Biochemist: The target is an archaeal transcription regulator PadR N-terminal domain-containing protein.

Target sequence: MCDSGNGCHEPQRCRHHMIRTNPERGWTQFLFLRLIHEKPMHGYQIMEELNKRGYLQKDRLEAGSVYTILRRMEHHGLMTSEWEEVADGPDRRVYTVTPEGAQILKEGLEIMLKRKALLDDLASYYRQRFQSTTG

Starting nanobody, numbered sequentially: EVQLVESGGGLVQAGGSLRLSCAASGFTSRIEFSYWYRQAPGKEREWVAAIDYNGDTDYADSVKGRFTISRDNSKNTVYLQMNSLKPEDTAVYYCNVEVPISRDGYRSYWGQGTQVTVSS

Computed backbone of the complex, before any changes:
Amino acid sequence: MCDSGNGCHEPQRCRHHMIRTNPERGWTQFLFLRLIHEKPMHGYQIMEELNKRGYLQKDRLEAGSVYTILRRMEHHGLMTSEWEEVADGPDRRVYTVTPEGAQILKEGLEIMLKRKALLDDLASYYRQRFQSTTG
Amino acid sequence: EVQLVESGGGLVQAGGSLRLSCAASGFTSRIEFSYWYRQAPGKEREWVAAIDYNGDTDYADSVKGRFTISRDNSKNTVYLQMNSLKPEDTAVYYCNVEVPISRDGYRSYWGQGTQVTVSS
């Protein structure tokens, strides 16, 4: 039972399993893994990158939710964090992806590659049936 | 002055229960996240449970179903109800809270810890 992602019968594996087998259902965590895998980041940088790249709608991800998601991902072994001293501001948690987190990201990317072929087929059907120039 | 005071630790036989408390005082900002960690001798400190201001909870797999974290915002106190205790739960239990300083900045505060010993 992983309907909400919180009531899993195999709790240690529920959130990791979602990313491995169904990354679009764990989209926010999947994107966080990808961004932080590129380079270590703190929550403000992640929000800035998501907005810049247009990956998520702005009104669907609040700053407090980003912090909560990152802390939970760390507690479940996908990331580690350290406090970073900042010369002219408050100290911040900088996150790094763990080896387990990286493996989960890789497996999710492999699934996304497979699903890209399906989406390309559906897009071709849409263009053929609904976007023809009825000239 | 900011203080976190843990209490409720002690010696208990396997299968027993204990309730830990973490009383927070001196905070001028809302405590946004509260945690319990534990550290057994010779091991690294490990996360046990979390609760946020809204009451959303999360647990380490090793304690899920046996431990319950809760908070009383009117008393600024966080609790850990520990049931079905096992010898491997023996550790010093630490209260940890995080208080927002800025949009992405938090300050972390730790209690001094309370010993829990579970005898077989």

Structural biologist: All structures and binding effects here are inferred by computation, not observed.

Biochemist: The first nanobody mutant has F to Y at position 33 and Y to E at 35. F33 touches target Y67, and Y35 touches target R71 and H75. What happens?

Structural biologist: Computed binding goes up sharply, and this becomes the working design. Y33 lies against target Y67, T68 and R71, while E35 forms a salt bridge with R71 and a hydrogen bond with H75. Pairing that arginine with an acid probably helps, though either mutation could contribute.

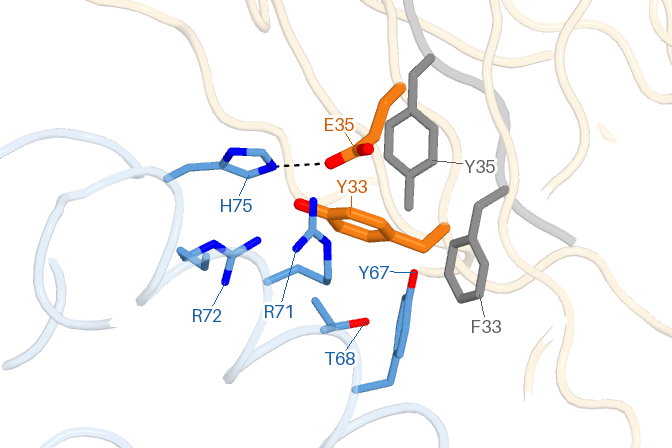
Positions 33 (F to Y) and 35 (Y to E) near target Y67, R71 and H75, with old side chains gray, new ones orange and target residues blue. Only one of the repeated predictions is pictured each time, with dashes for its possible hydrogen bonds; only those that persist from model to model count as bonds in the text.

Biochemist: What about Y to W at position 33, D to E at 56 and R to L at 103? Y33 has those contacts, D56 grazes target R72, and R103 hydrogen-bonds to target Y44.

Structural biologist: The predicted effect is negative. W33 shifts toward target R72 and H75, and E56 pairs with target R25 and R72. But L103 cannot keep its hydrogen bond, and nanobody Y37 and W47 lose theirs, which may outweigh the gains.

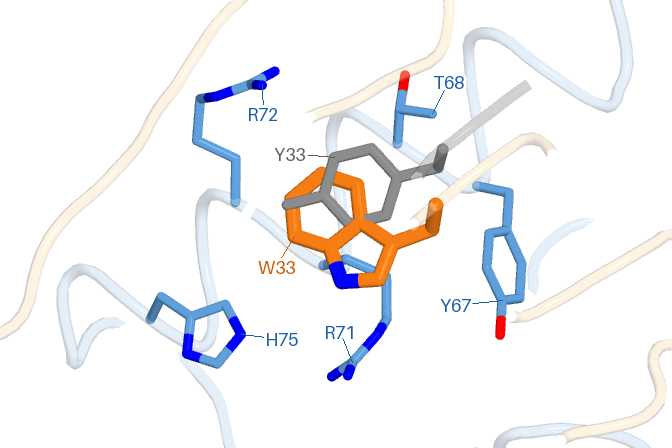
Y to W at position 33, beside target T68, R71, R72 and H75.

Biochemist: Take E to S at position 32, R to L at 103 and Y to L at 106. E32 brushes target T68, R103 meets Y44, and Y106 rests against Y67 and W83.

Structural biologist: That is predicted to be very harmful. S32 has no stable contact, while both leucines keep their packing partners. Lost polar groups may matter, but the contacts hardly explain so large a drop.

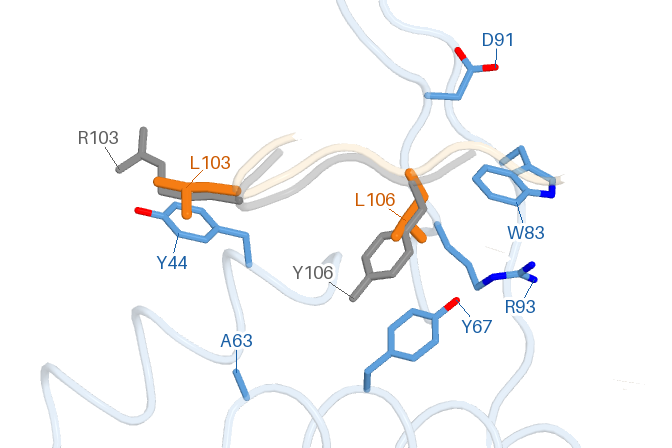
Positions 106 (Y to L) and 103 (R to L), with target Y44, Y67 and W83.

Biochemist: And S to M at position 108, where serine just reaches target W83?

Structural biologist: Computed binding goes down. Methionine packs against W83 while nanobody E98 stops doing so, suggesting that it crowds out a useful neighbor.

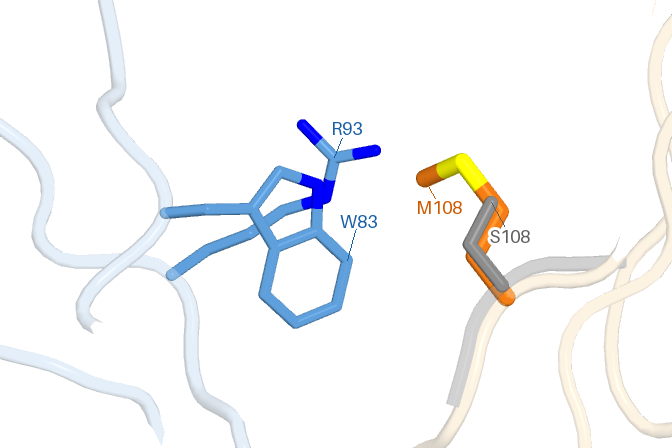
S to M at position 108, near target W83 and R93.

Biochemist: How about S to P at position 102 and G to A at 105? Both original residues skim target P90.

Structural biologist: The pair is predicted to be harmful. A105 settles against P90, but nanobody R103 loses target Y44 and E98 loses W83. Stiffening the CDR3 loop may misplace its other side chains.

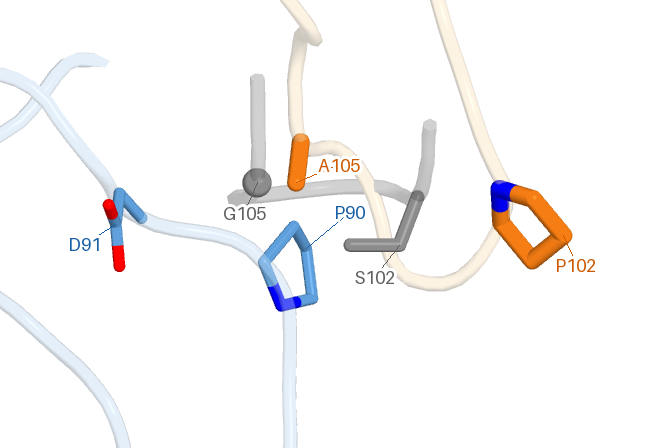
Positions 105 (G to A) and 102 (S to P), by target P90 and D91.

Biochemist: Consider D to Y at position 52, D to A at 56 and Y to Q at 106. Both aspartates graze target R72, while Y106 touches Y67 and W83 and shares a backbone hydrogen bond with D91.

Structural biologist: The predicted effect is positive, so all three enter the working design. The pose shifts, and Y52 covers target T68, R71 and R72. Q106 keeps the old contacts and adds a hydrogen bond to target R93's backbone, while A56 stays peripheral. Either the new packing or the new bond could explain the gain.

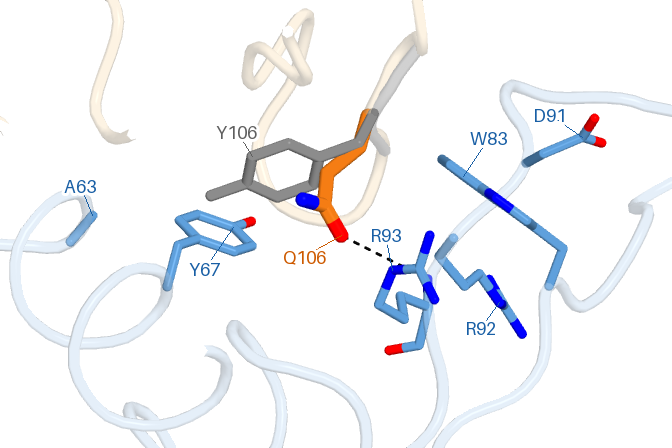
Y to Q at position 106, among target Y67, W83, D91 and R93.

Biochemist: What of A to N at position 50, R to W at 103 and Q to P at 106? A50 brushes target H75, R103 bonds to Y44, and Q106 holds the target's backbone.

Structural biologist: Computed binding goes down steeply, and no reliable pose emerges. Proline lacks both a backbone NH and glutamine's amide, so it may break that hold, but this is conjecture.

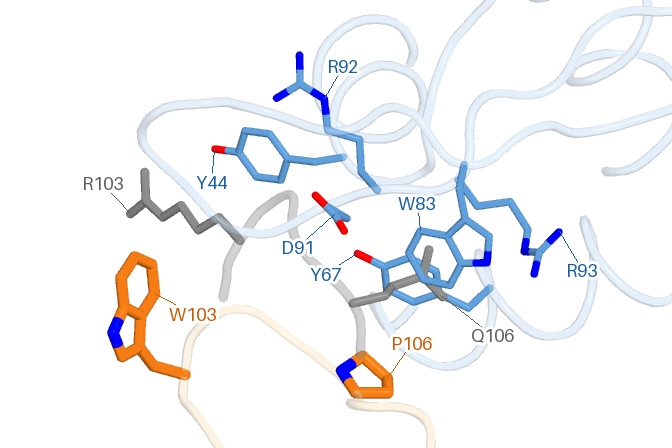
Positions 106 (Q to P) and 103 (R to W), overlaid on the earlier design's pose near target Y44, D91 and R93.

Biochemist: Now E to L at position 32 and S to L at 108? E32 contacts target G64 and T68, and S108 touches W83.

Structural biologist: The predicted effect is strongly negative. L32 moves to target Y67 and L108 stays against W83, while nanobody Y37 and W47 lose hydrogen bonds to target R71 and H75. The leucines may disturb the fit along that helix.

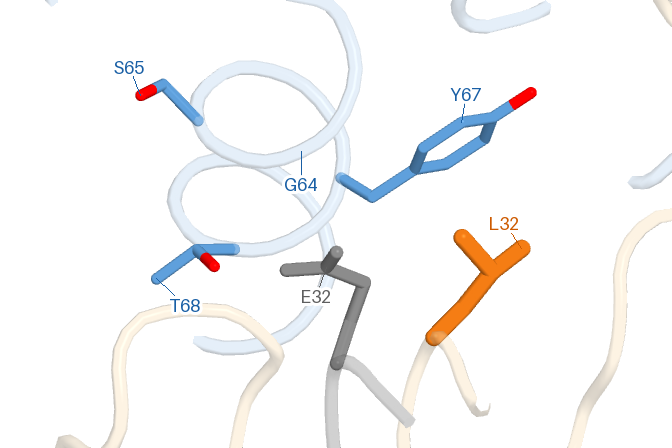
E to L at position 32, near target G64, Y67 and T68.

Biochemist: Suppose R to K at position 30, Y to R at 52 and D to P at 58. R30 pairs with target E62, Y52 covers the helix, and D58 bonds to target R72 and H76.

Structural biologist: Together they are predicted to be very harmful, and the nanobody cannot be placed with confidence. Plausibly, adding positive charge and removing an acid beside the target's arginines is unfavorable.

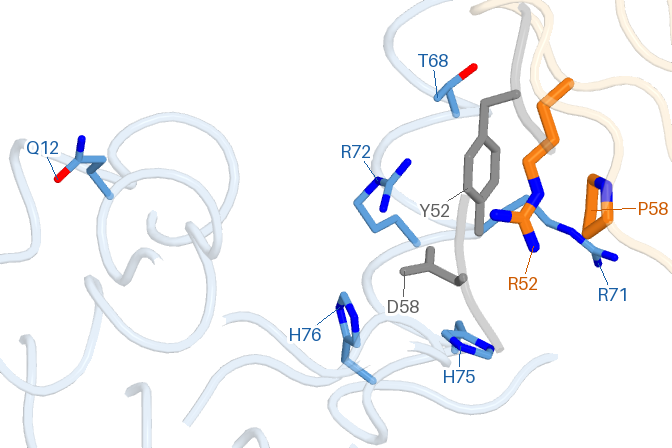
Positions 52 (Y to R) and 58 (D to P), with target R71, R72 and H76.

Biochemist: What does E to Y at position 35 do alone? The glutamate bonds to target R71 and H75.

Structural biologist: Computed binding goes down. The restored tyrosine hydrogen-bonds to R71 and leans on H75, but makes no salt bridge. This isolates glutamate's advantage, which probably comes from its charge.

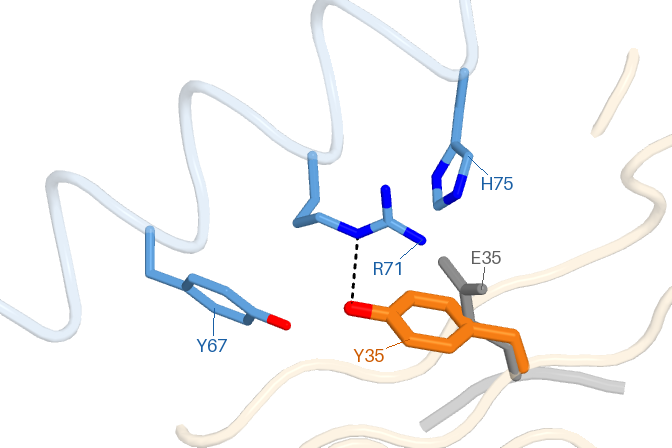
E to Y at position 35, beside target R71 and H75.

Biochemist: And D to Q at position 104? The aspartate touches target H42 and Y44 and forms a salt bridge with R92.

Structural biologist: It is predicted to be harmless, but offers no gain and is not kept. Glutamine only skims those residues, so this salt bridge seems dispensable.

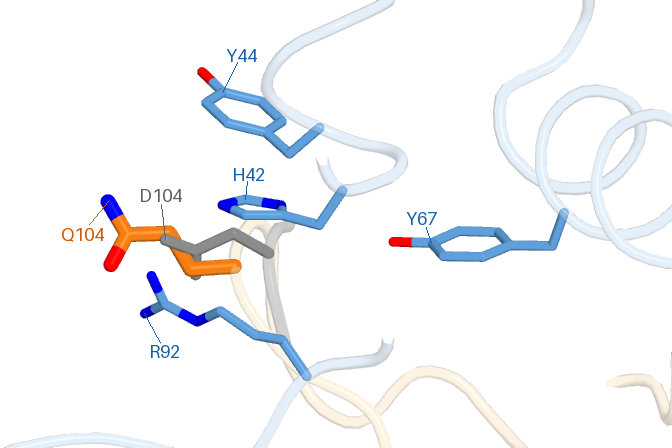
D to Q at position 104, near target H42, Y44 and R92.

Biochemist: Next is Y to R at position 53 with I to L at 101. Y53 contacts target S65 and T68, and I101 rests on P90.

Structural biologist: Computed binding is about unchanged, and the working design stays. R53 gains a salt bridge with target E62 while L101 loosens from P90, so gains and losses may cancel.

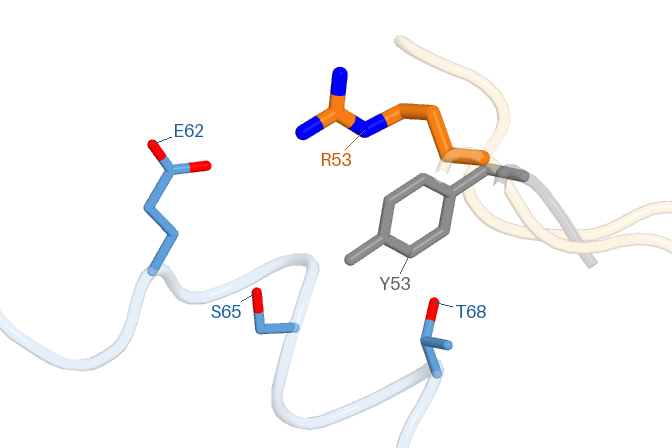
Y to R at position 53, with target E62, S65 and T68.

Biochemist: How about P to V at position 100, where proline lies against target Y67?

Structural biologist: That is predicted to be helpful, and joins the working design. Valine also packs against Y67, while nanobody E32 loses target G64 and T68. A like-charge approach between nanobody K64 and target R13 disappears too. That or a freer backbone might help, but the contacts give no clear answer.

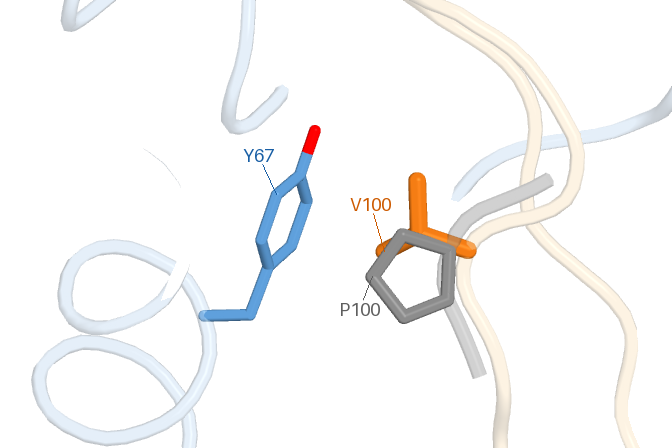
P to V at position 100, beside target Y67.

Biochemist: Take R to N at position 30, N to L at 54 and E to W at 98. R30 and N54 graze target G64 and T68 respectively, while E98 touches W83 and pairs with R93.

Structural biologist: Computed binding goes down a long way. N30 and L54 make no lasting contact. W98 packs against target R71, W83 and R93, but the salt bridge and nanobody Q106's bond to R93 vanish, a likely cost.

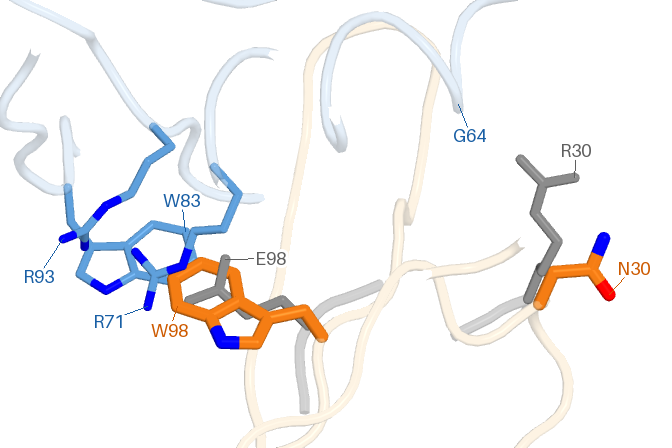
Positions 98 (E to W) and 30 (R to N), with target G64, W83 and R93.

Biochemist: What about Y to L at position 59, S to Y at 102 and G to P at 105? Y59 has no stable contact, and the others brush target P90.

Structural biologist: The predicted effect is strongly negative. Of the three, only P105 settles on the target, at P90, and nanobody Q106 loses its bonds to target D91 and R93. Glycine may permit a loop shape that proline prevents.

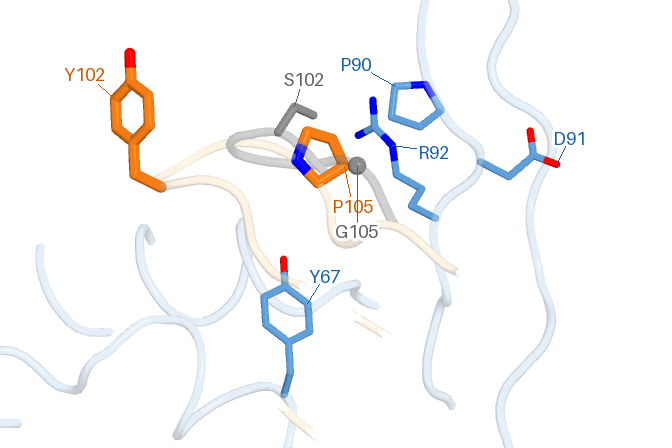
Positions 105 (G to P) and 102 (S to Y), near target P90 and D91.

Biochemist: And E to D at position 35 with S to H at 108? E35 bonds to target R71 and H75, and S108 touches W83.

Structural biologist: This mutant is predicted to be very harmful. D35 keeps the salt bridge but misses H75, and H108 still meets W83. Nanobody Y37 and Q106 lose bonds to target R71 and R93. Either the shorter acid or the bulkier histidine could be responsible.

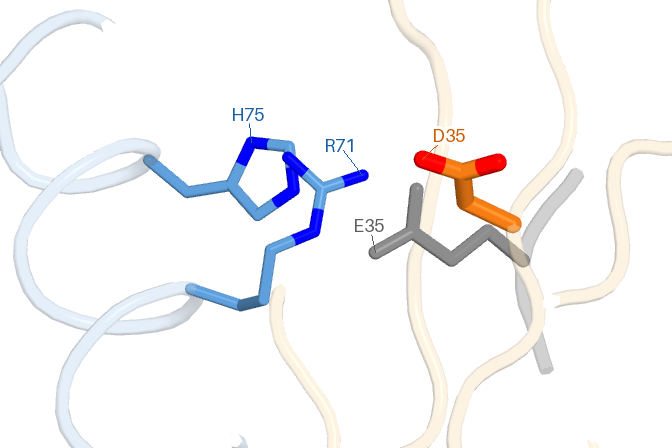
E to D at position 35, beside target R71 and H75.

Biochemist: Consider R to H at position 30, T to I at 57 and E to I at 98. R30 skims target G64, T57 skims R72, and E98 pairs with R93.

Structural biologist: Computed binding goes down. H30 has no steady partner and I57 remains marginal. I98 touches target W83 but loses R93, and Q106's bond to R93 goes again, suggesting that packing cannot replace this acid.

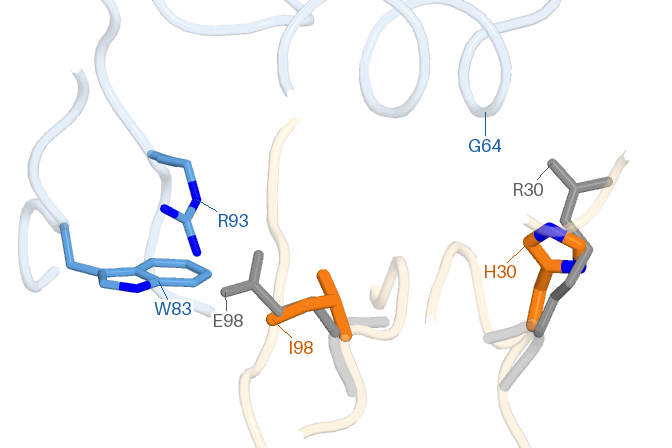
Positions 98 (E to I) and 30 (R to H), with target G64, W83 and R93.

Biochemist: Which design comes out best overall?

Structural biologist: The working design carrying Y33, E35, Y52, A56, V100 and Q106. Its computed binding is far above the start's, and its interface is confidently modelled.

Its sequence: EVQLVESGGGLVQAGGSLRLSCAASGFTSRIEYSEWYRQAPGKEREWVAAIYYNGATDYADSVKGRFTISRDNSKNTVYLQMNSLKPEDTAVYYCNVEVVISRDGQRSYWGQGTQVTVSS

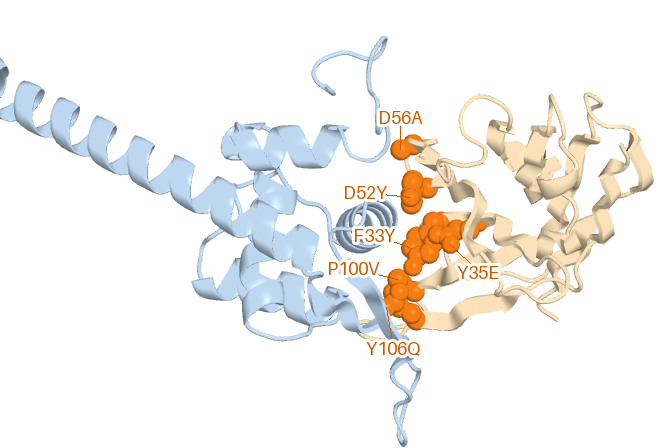
The whole final complex, with the target pale blue, the nanobody pale orange and side chains that differ from the start as orange spheres.

Biochemist: So what does this target want from a binder?

Structural biologist: The predictions favor acids facing its arginines: nanobody E35 at target R71, D58 at R72 and E98 at R93, though only E35 is tested alone. Nanobody Y33, Y37, W47 and Y52 add aromatic packing and hydrogen bonds along the target helix from T68 to H75. In CDR3, they favor valine at 100 against target Y67, and glutamine at 106 bonding to the target's backbone at D91 and R93. Nanobody positions 53, 101 and 104 tolerate the changes tried.

They disfavor bulk at nanobody position 108. Less certainly, because those mutations come in groups, they also disfavor replacing R103, shortening E35, removing the acids at 58 or 98, and putting proline at 102, 105 or 106.